Researcher: The target is inositol 2-dehydrogenase from Micrococcaceae: MDLKVGIVGFGLRSSLWRHAHKPGHGSEVTVVCDLGERGRADAAEKIPTAVITEDLDVLLASGLDAVLVLTPDNQHAAVAVRTLRAGIPTFCEKPLDVTLEAADLILQTAFDTGTRLYVGHNMRTCR
The starting nanobody, numbered sequentially along its chain, is: QVQLVESGGGLVQAGDSLRLSCAASGRTSDTVLLGWFRQAPGKERERVASILIPGDRTDYADSVKGRFTISRDNAKRTLYLQMNTLKPEDTAVYYCAAFETGGGKYWGQGTQVTVSS

In silico complex, binder last:
């Protein structure tokens, strides 16, 4: 049975979805949230089985096992705080945010909720 | 553009079952998620159960898993919540919700469920 994965922010790091979307092999991207029309169109082309939305609340209510926050760096806190408060294990790339205050908010939210936060390296060159 | 009307709430005793219904009307073609949410006094609204419409993928809050079942009847445009083995902690106003891909959110007016010990 595949883990159900959500992605917030698609197109800036378009090769990263391949690590999360392996249907029949452990994980499936089921929902993609992107505020931009180009990101949503790209996601619809690359993962036609996923629900594509501009509304983070749809993603948060989709029964996800994990979420990847792939938004621009200055938007990580706005998204990750919400996914962590929803109790969804959250993967967020370094840097956690562009300010220490925003990065600290993400870390404090993970501690306060007991929700797993995974911090990864930027994979801009991933194929 | 979606109207939602809940029914089936009431006062029951712990251990009882209750079935909520939600009739949907209007334009539903843009709906991607249907759900039941609840709000107990002094608490924030929480998701109880949901169906992600492509694939009819259901999910449940941990507190109701194994006791509650969400289902829908497309022909009748009706969403159901079967609530078994009710506990006093399930006391809340229950809301039916429909979320659209473009951010539209539609809510019913809510139906009260009260579970006495």
């Amino acid at each position: 049975m595949d883990l159900k994965v959500g992605i917030v922010g698609f197109g800036l790091r378009s090769s990263l979805w391949r690590h999360a979307h392996k249907p029949g092999h452990g994980s499936e991207v089921t929902v993609v949230c992107d505020l931009g029309e180009r990101g949503r169109a790209d996601a619809a082309e690359k993962i036609p089985t996923a629900v594509i939305t501009e509304d983070l609340d749809v993603l948060l209510a989709s029964g996800l096992d994990a979420v990847l926050v792939l938004t621009p760096d200055n938007q990580h806190a706005a998204v990750a705080v919400r996914t962590l408060r929803a109790g969804i294990p959250t993967f967020c790339e370094k840097p956690l945010d562009v300010t220490l205050e925003a990065a600290d908010l993400i870390l404090q939210t993970a501690f306060d909720t007991g929700t797993r936060l995974y911090v990864g390296h930027n994979m801009r060159t991933c194929r | 553009q979606v109207q939602l009307v809940e029914s089936g709430g009431g006062l029951v005793q712990a251990g009882d079952s209750l079935r909520l219904s939600c009739a949907a009307s209007g334009r539903t073609s843009d709906t991607v998620l249907l759900g039941w949410f609840r709000q107990a006094p002094g608490k924030e609204r929480e998701r109880v159960a949901s169906i992600l419409i492509p694939g009819d993928r259901t999910d449940y809050a941990d507190s109701v898993k194994g006791r509650f079942t969400i289902s829908r009847d497309n022909a009748k445009r009706t969403l159901y919540l079967q609530m078994n083995t009710l506990k006093p902690e399930d006391t809340a106003v229950y809301y039916c919700a429909a979320f659209e891909t473009g951010g539209g959110k539609y809510w019913g007016q809510g139906t009260q469920v009260t579970v006495s010990s």

Modeller: Every structure here, and every gain, loss or neutral effect, is computed rather than measured.

Researcher: Binder L33, in CDR1, rests against target A61. What does L33F do?

Modeller: The design ranks lower, and its pose is uncertain. The ring may be too bulky there, so L33 stays.

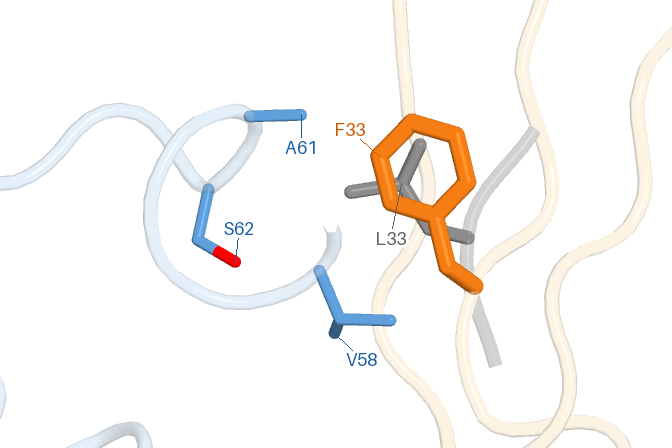
L33F near target V58, A61 and S62, with the old side chain gray, the new one orange and target residues blue. Throughout, dashed lines are the polar contacts of just the one model drawn; the discussion ignores those that don't recur across predictions.

Researcher: G103, in CDR3, only grazes target E54 and D55. What about G103F?

Modeller: It is predicted to be helpful, giving the best design so far. The ring lies against both residues, probably burying more surface. Binder L33 also reaches target S62, and binder D59 forms a salt bridge with target K4, though binder T101 loses its backbone hydrogen bond to target T53.

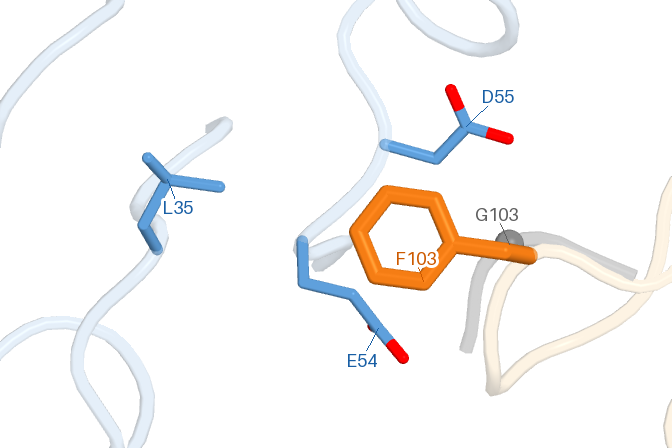
G103F near target L35, E54 and D55.

Researcher: Now L33N, F99V and K105Y together? L33 touches target A61 and S62. In CDR3, F99 covers target D57, V58 and A61, while K105 forms salt bridges with target D55 and D57.

Modeller: The calculation strongly disfavors them, and they are dropped. No reliable pose emerges. Losing hydrophobic contact, charge pairing or both could be responsible.

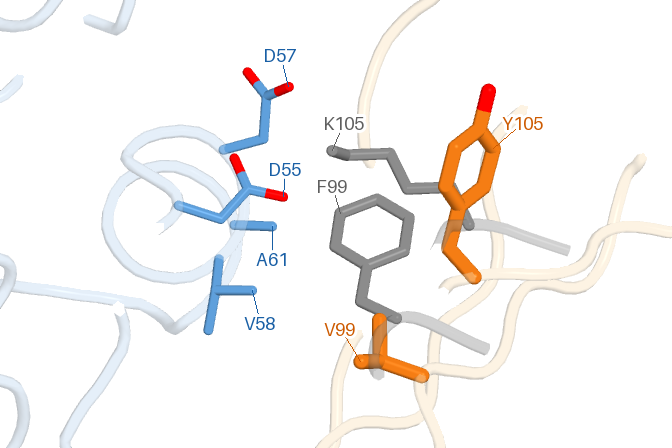
K105Y and F99V, overlaid on the earlier pose, near target D55, D57, V58 and A61.

Researcher: R57, in CDR2, forms a salt bridge with target E28 and touches target T30. How does R57Y fare?

Modeller: It ranks far lower, so R57 stays. The binder's placement is unclear. In this design, the ring apparently cannot make up for the lost charge pair.

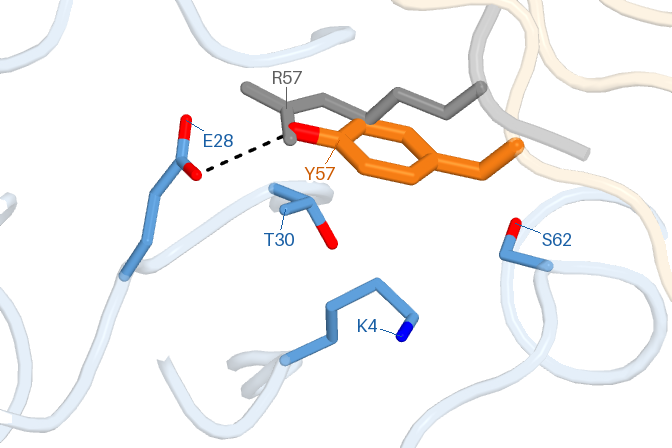
R57Y near target K4, E28 and T30.

Researcher: S50, in CDR2, hydrogen-bonds to the backbone of target A61. And S50Y?

Modeller: By the model, that design is much less likely to bind, and it is discarded. Its pose is unresolved, but tyrosine is probably too long to reproduce serine's bond.

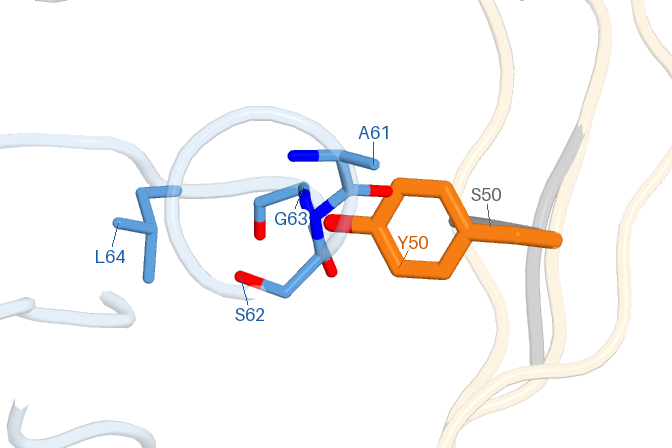
S50Y, overlaid on the earlier pose, near target A61, S62 and G63.

Researcher: What of V32I with G102K? V32, in CDR1, touches target V58, and the backbone of G102, in CDR3, hydrogen-bonds to target E54.

Modeller: The pair is predicted to be very harmful and is not kept. I32 reaches target V51 as well as V58, and K102 leans on target E54 without the hydrogen bond. Binder P54 gains contact with target V51, but binder L33, L52 and R57 lose target S62, V31 and T30, respectively. Either larger side chain may be shifting the binder.

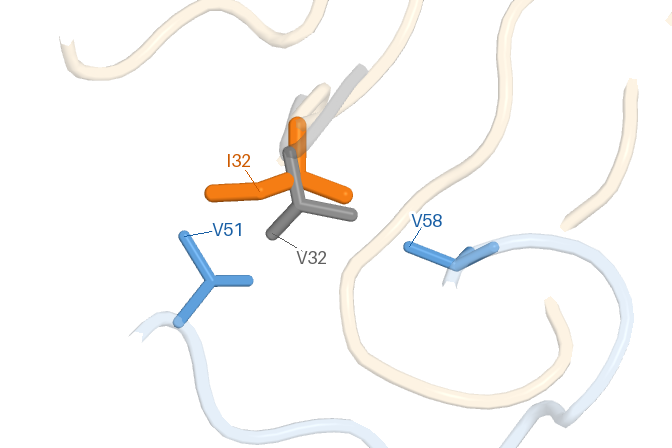
V32I near target V51 and V58.

Researcher: Take I53S, R57A and G102W. I53, in CDR2, brushes target V51, R57 meets target E28 and T30, and G102 bonds to target E54.

Modeller: This is expected to be a much weaker binder and is set aside. There is no dependable pose. Alanine cannot form the salt bridge, and tryptophan may strain CDR3, but the effects cannot be separated.

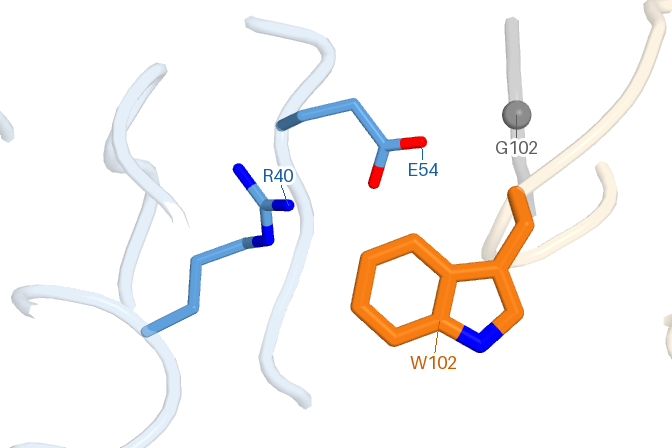
G102W, overlaid on the earlier pose, near target R40 and E54.

Researcher: L52, in CDR2, sits against target V31, V51 and S62. What happens with L52S?

Modeller: The design ranks far lower, so leucine remains. The model cannot place the binder with confidence. A small polar side chain probably leaves the two target valines poorly covered.

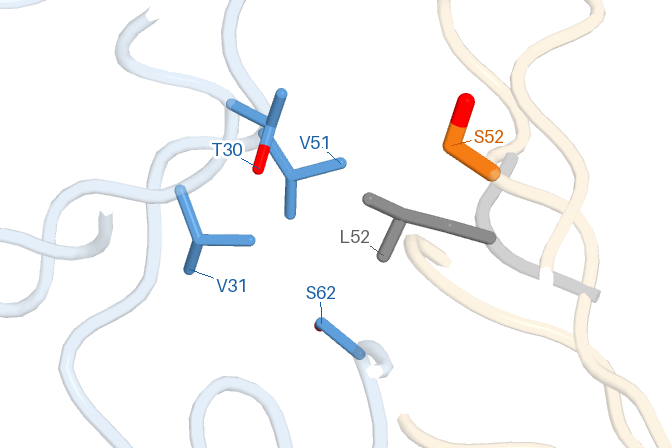
L52S near target V31, V51 and S62.

Researcher: And P54Y, T58N and F99L? In CDR2, P54 skims target V51, and T58 makes a backbone hydrogen bond to target K4. F99 covers target D57, V58 and A61.

Modeller: They are strongly disfavored by the calculation, and none carries forward. The pose is doubtful. Leucine may cover less than the ring, though either CDR2 mutation could also matter.

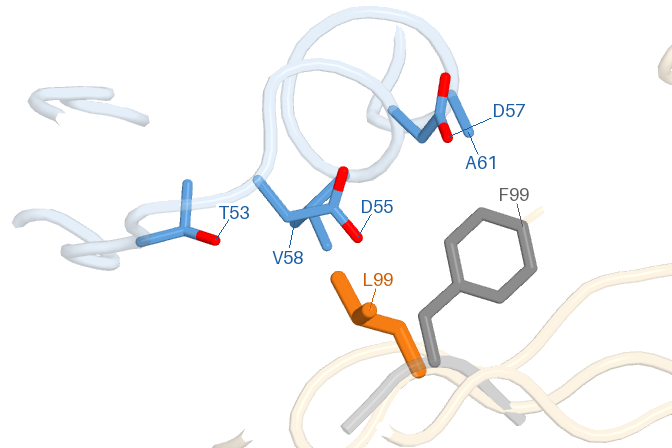
F99L, overlaid on the earlier pose, near target D57, V58 and A61.

Researcher: How about F103N with K105E? F103 lies on target E54 and D55, and K105 pairs with target D55 and D57.

Modeller: Binding becomes much less likely, by the model, and both are rejected. No clear pose is found. Glutamate facing two target aspartates suggests repulsion, although this design does not isolate it.

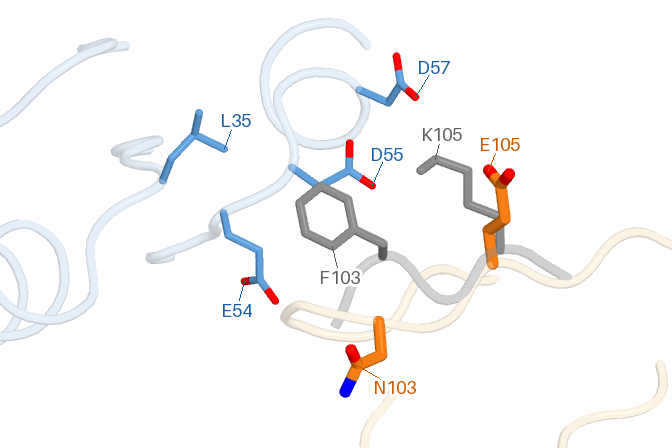
K105E and F103N, overlaid on the earlier pose, near target E54, D55 and D57.

Researcher: L52 contacts target V31, V51 and S62, and F103 contacts target E54 and D55. What do L52V and F103H do?

Modeller: Together they rank far lower and are dropped. The geometry is uncertain. Valine may lack leucine's reach, or histidine may suit its site poorly.

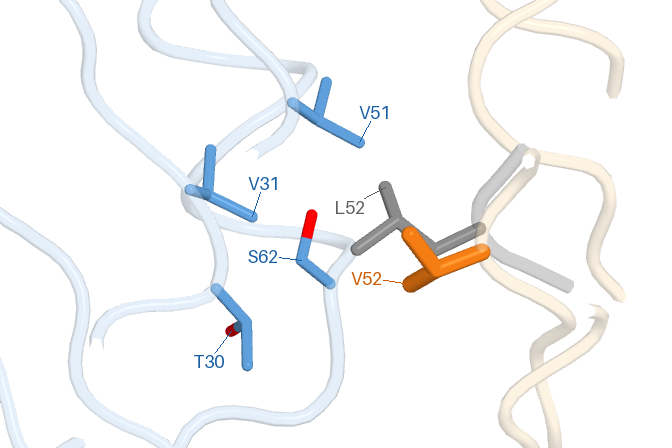
L52V near target V31, V51 and S62.

Researcher: Consider R57H, D59N and G102L. R57 meets target E28 and T30. D59, in CDR2, pairs with target K4 and touches target G63, while G102 bonds to target E54.

Modeller: The combination is predicted to be very harmful, so the best design so far stands. No trustworthy pose results. Two salt bridges are probably lost, along with glycine's flexibility.

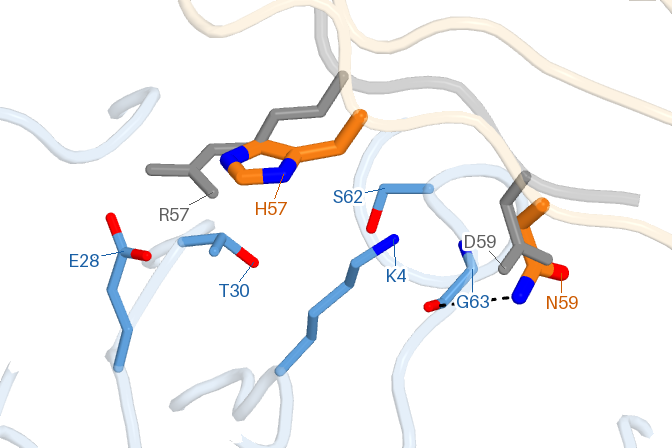
D59N and R57H near target K4, E28, T30 and G63.

Researcher: What about R57N with G102Y, again replacing the residues that meet target E28, T30 and E54?

Modeller: A much weaker binder is expected, and neither is kept. With the pose unsettled, both the lost charge and a crowded CDR3 are plausible causes.

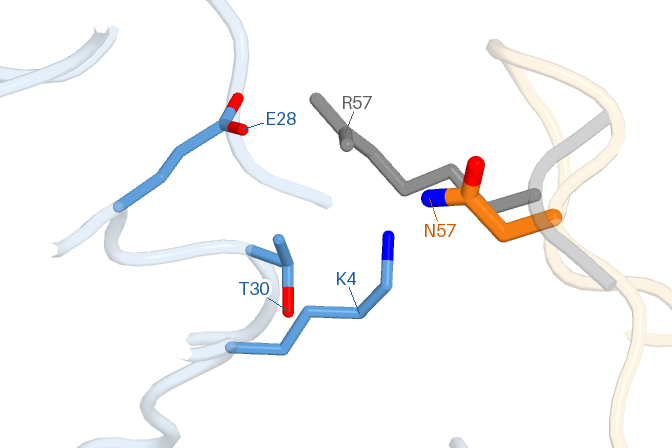
R57N near target K4, E28 and T30.

Researcher: P54 makes only faint contact with target V51, as does CDR3's T101 with target E54. How do P54Q and T101G fare?

Modeller: The calculation favors them, and this becomes the best design so far. Q54 settles against target V51, while the G101 backbone hydrogen-bonds to target T53 and the backbone of target E54, as T101 does in the starting design. Glycine may let the loop approach more closely, but either mutation could supply the gain.

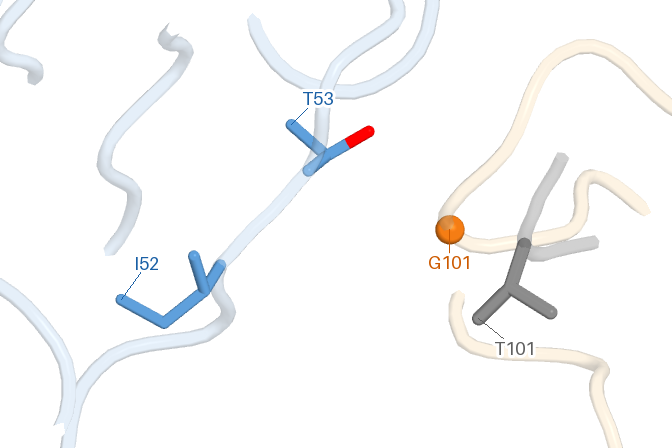
T101G near target I52 and T53.

Researcher: G101 now bonds to target T53 and E54, and F99 covers target D57, V58 and A61. What follows from F99T with G101S?

Modeller: That design ranks far lower, so F99 and G101 stay. It has no convincing pose. Threonine offers less hydrophobic surface, and serine may hinder the backbone's approach.

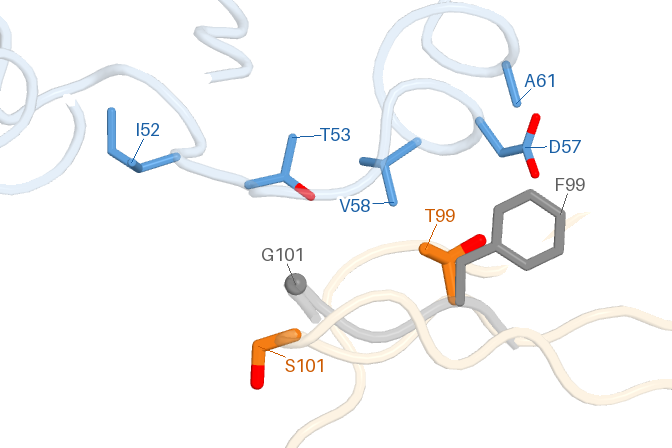
G101S and F99T, overlaid on the earlier pose, near target T53, D57, V58 and A61.

Researcher: And R57Y, E100T and F103N? R57 meets target E28 and T30, with the positive target K4 close by. E100, in CDR3, grazes target T53 and V58, and F103 lies on target E54 and D55.

Modeller: This ranks higher, and all three are kept. Y57 rests on target K4 and T30, N103 touches and hydrogen-bonds to target E54, and T100 makes as little contact as before. Binder L33 trades target S62 for V58, and binder F99 loses target D57.

Tyrosine may relieve repulsion from target K4, and T100 removes a negative charge near an acidic stretch of the target. Yet before Q54 and G101 are in place, R57Y alone ranks far lower, as does F103N with K105E. Their effects seem to depend on the accompanying residues, in a way the contacts do not fully explain.

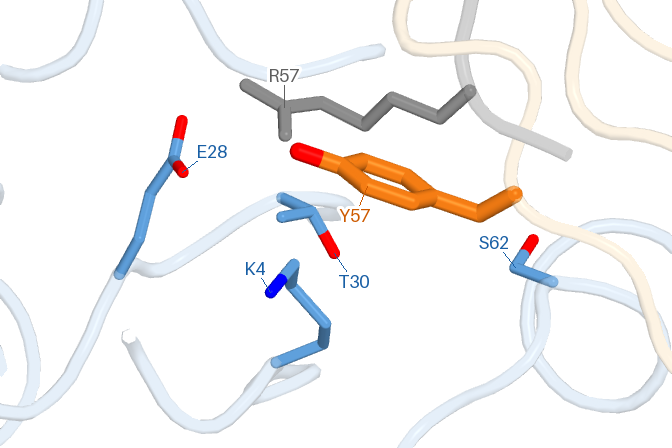
R57Y near target K4, E28 and T30.

Researcher: Which design is best overall?

Modeller: The one carrying P54Q, R57Y, E100T, T101G and G103N. It ranks far higher than the start, with a confidently predicted interface: QVQLVESGGGLVQAGDSLRLSCAASGRTSDTVLLGWFRQAPGKERERVASILIQGDYTDYADSVKGRFTISRDNAKRTLYLQMNTLKPEDTAVYYCAAFTGGNGKYWGQGTQVTVSS

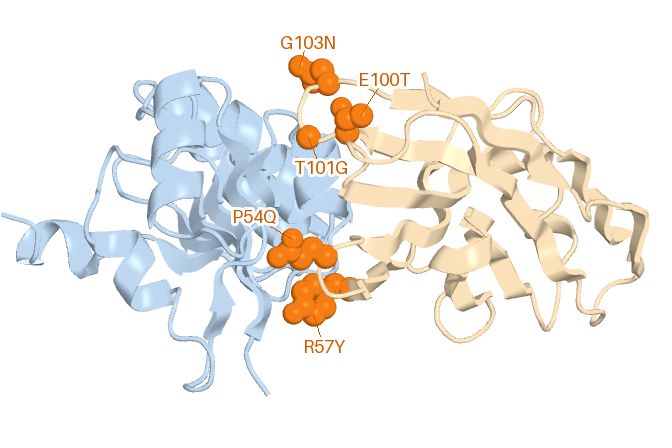
The whole final complex, with the target pale blue, the binder pale orange and side chains that differ from the start as orange spheres.

Researcher: What does this target want from a binder?

Modeller: The predictions favor a hydrophobic center, with binder V32, L33, L52 and F99 covering target V31, V51, V58 and A61. They favor a small hydrogen-bonding residue at binder position 50, facing the backbone of target A61, and a positive K105 beside target D55 and D57. In CDR3, glycines at 101 and 102 and a polar N103 appear to suit target T53 and E54. In CDR2, Q54 bonds to the backbone of target T49 and Y57 lies on target K4 and T30, though both are supported only in combination with other mutations.

They disfavor bulky rings at binder positions 33 and 50, and serine at 52. Designs that replace binder F99, G102 or K105 also rank far lower, but always carry other mutations, so the case for preserving those three is less direct.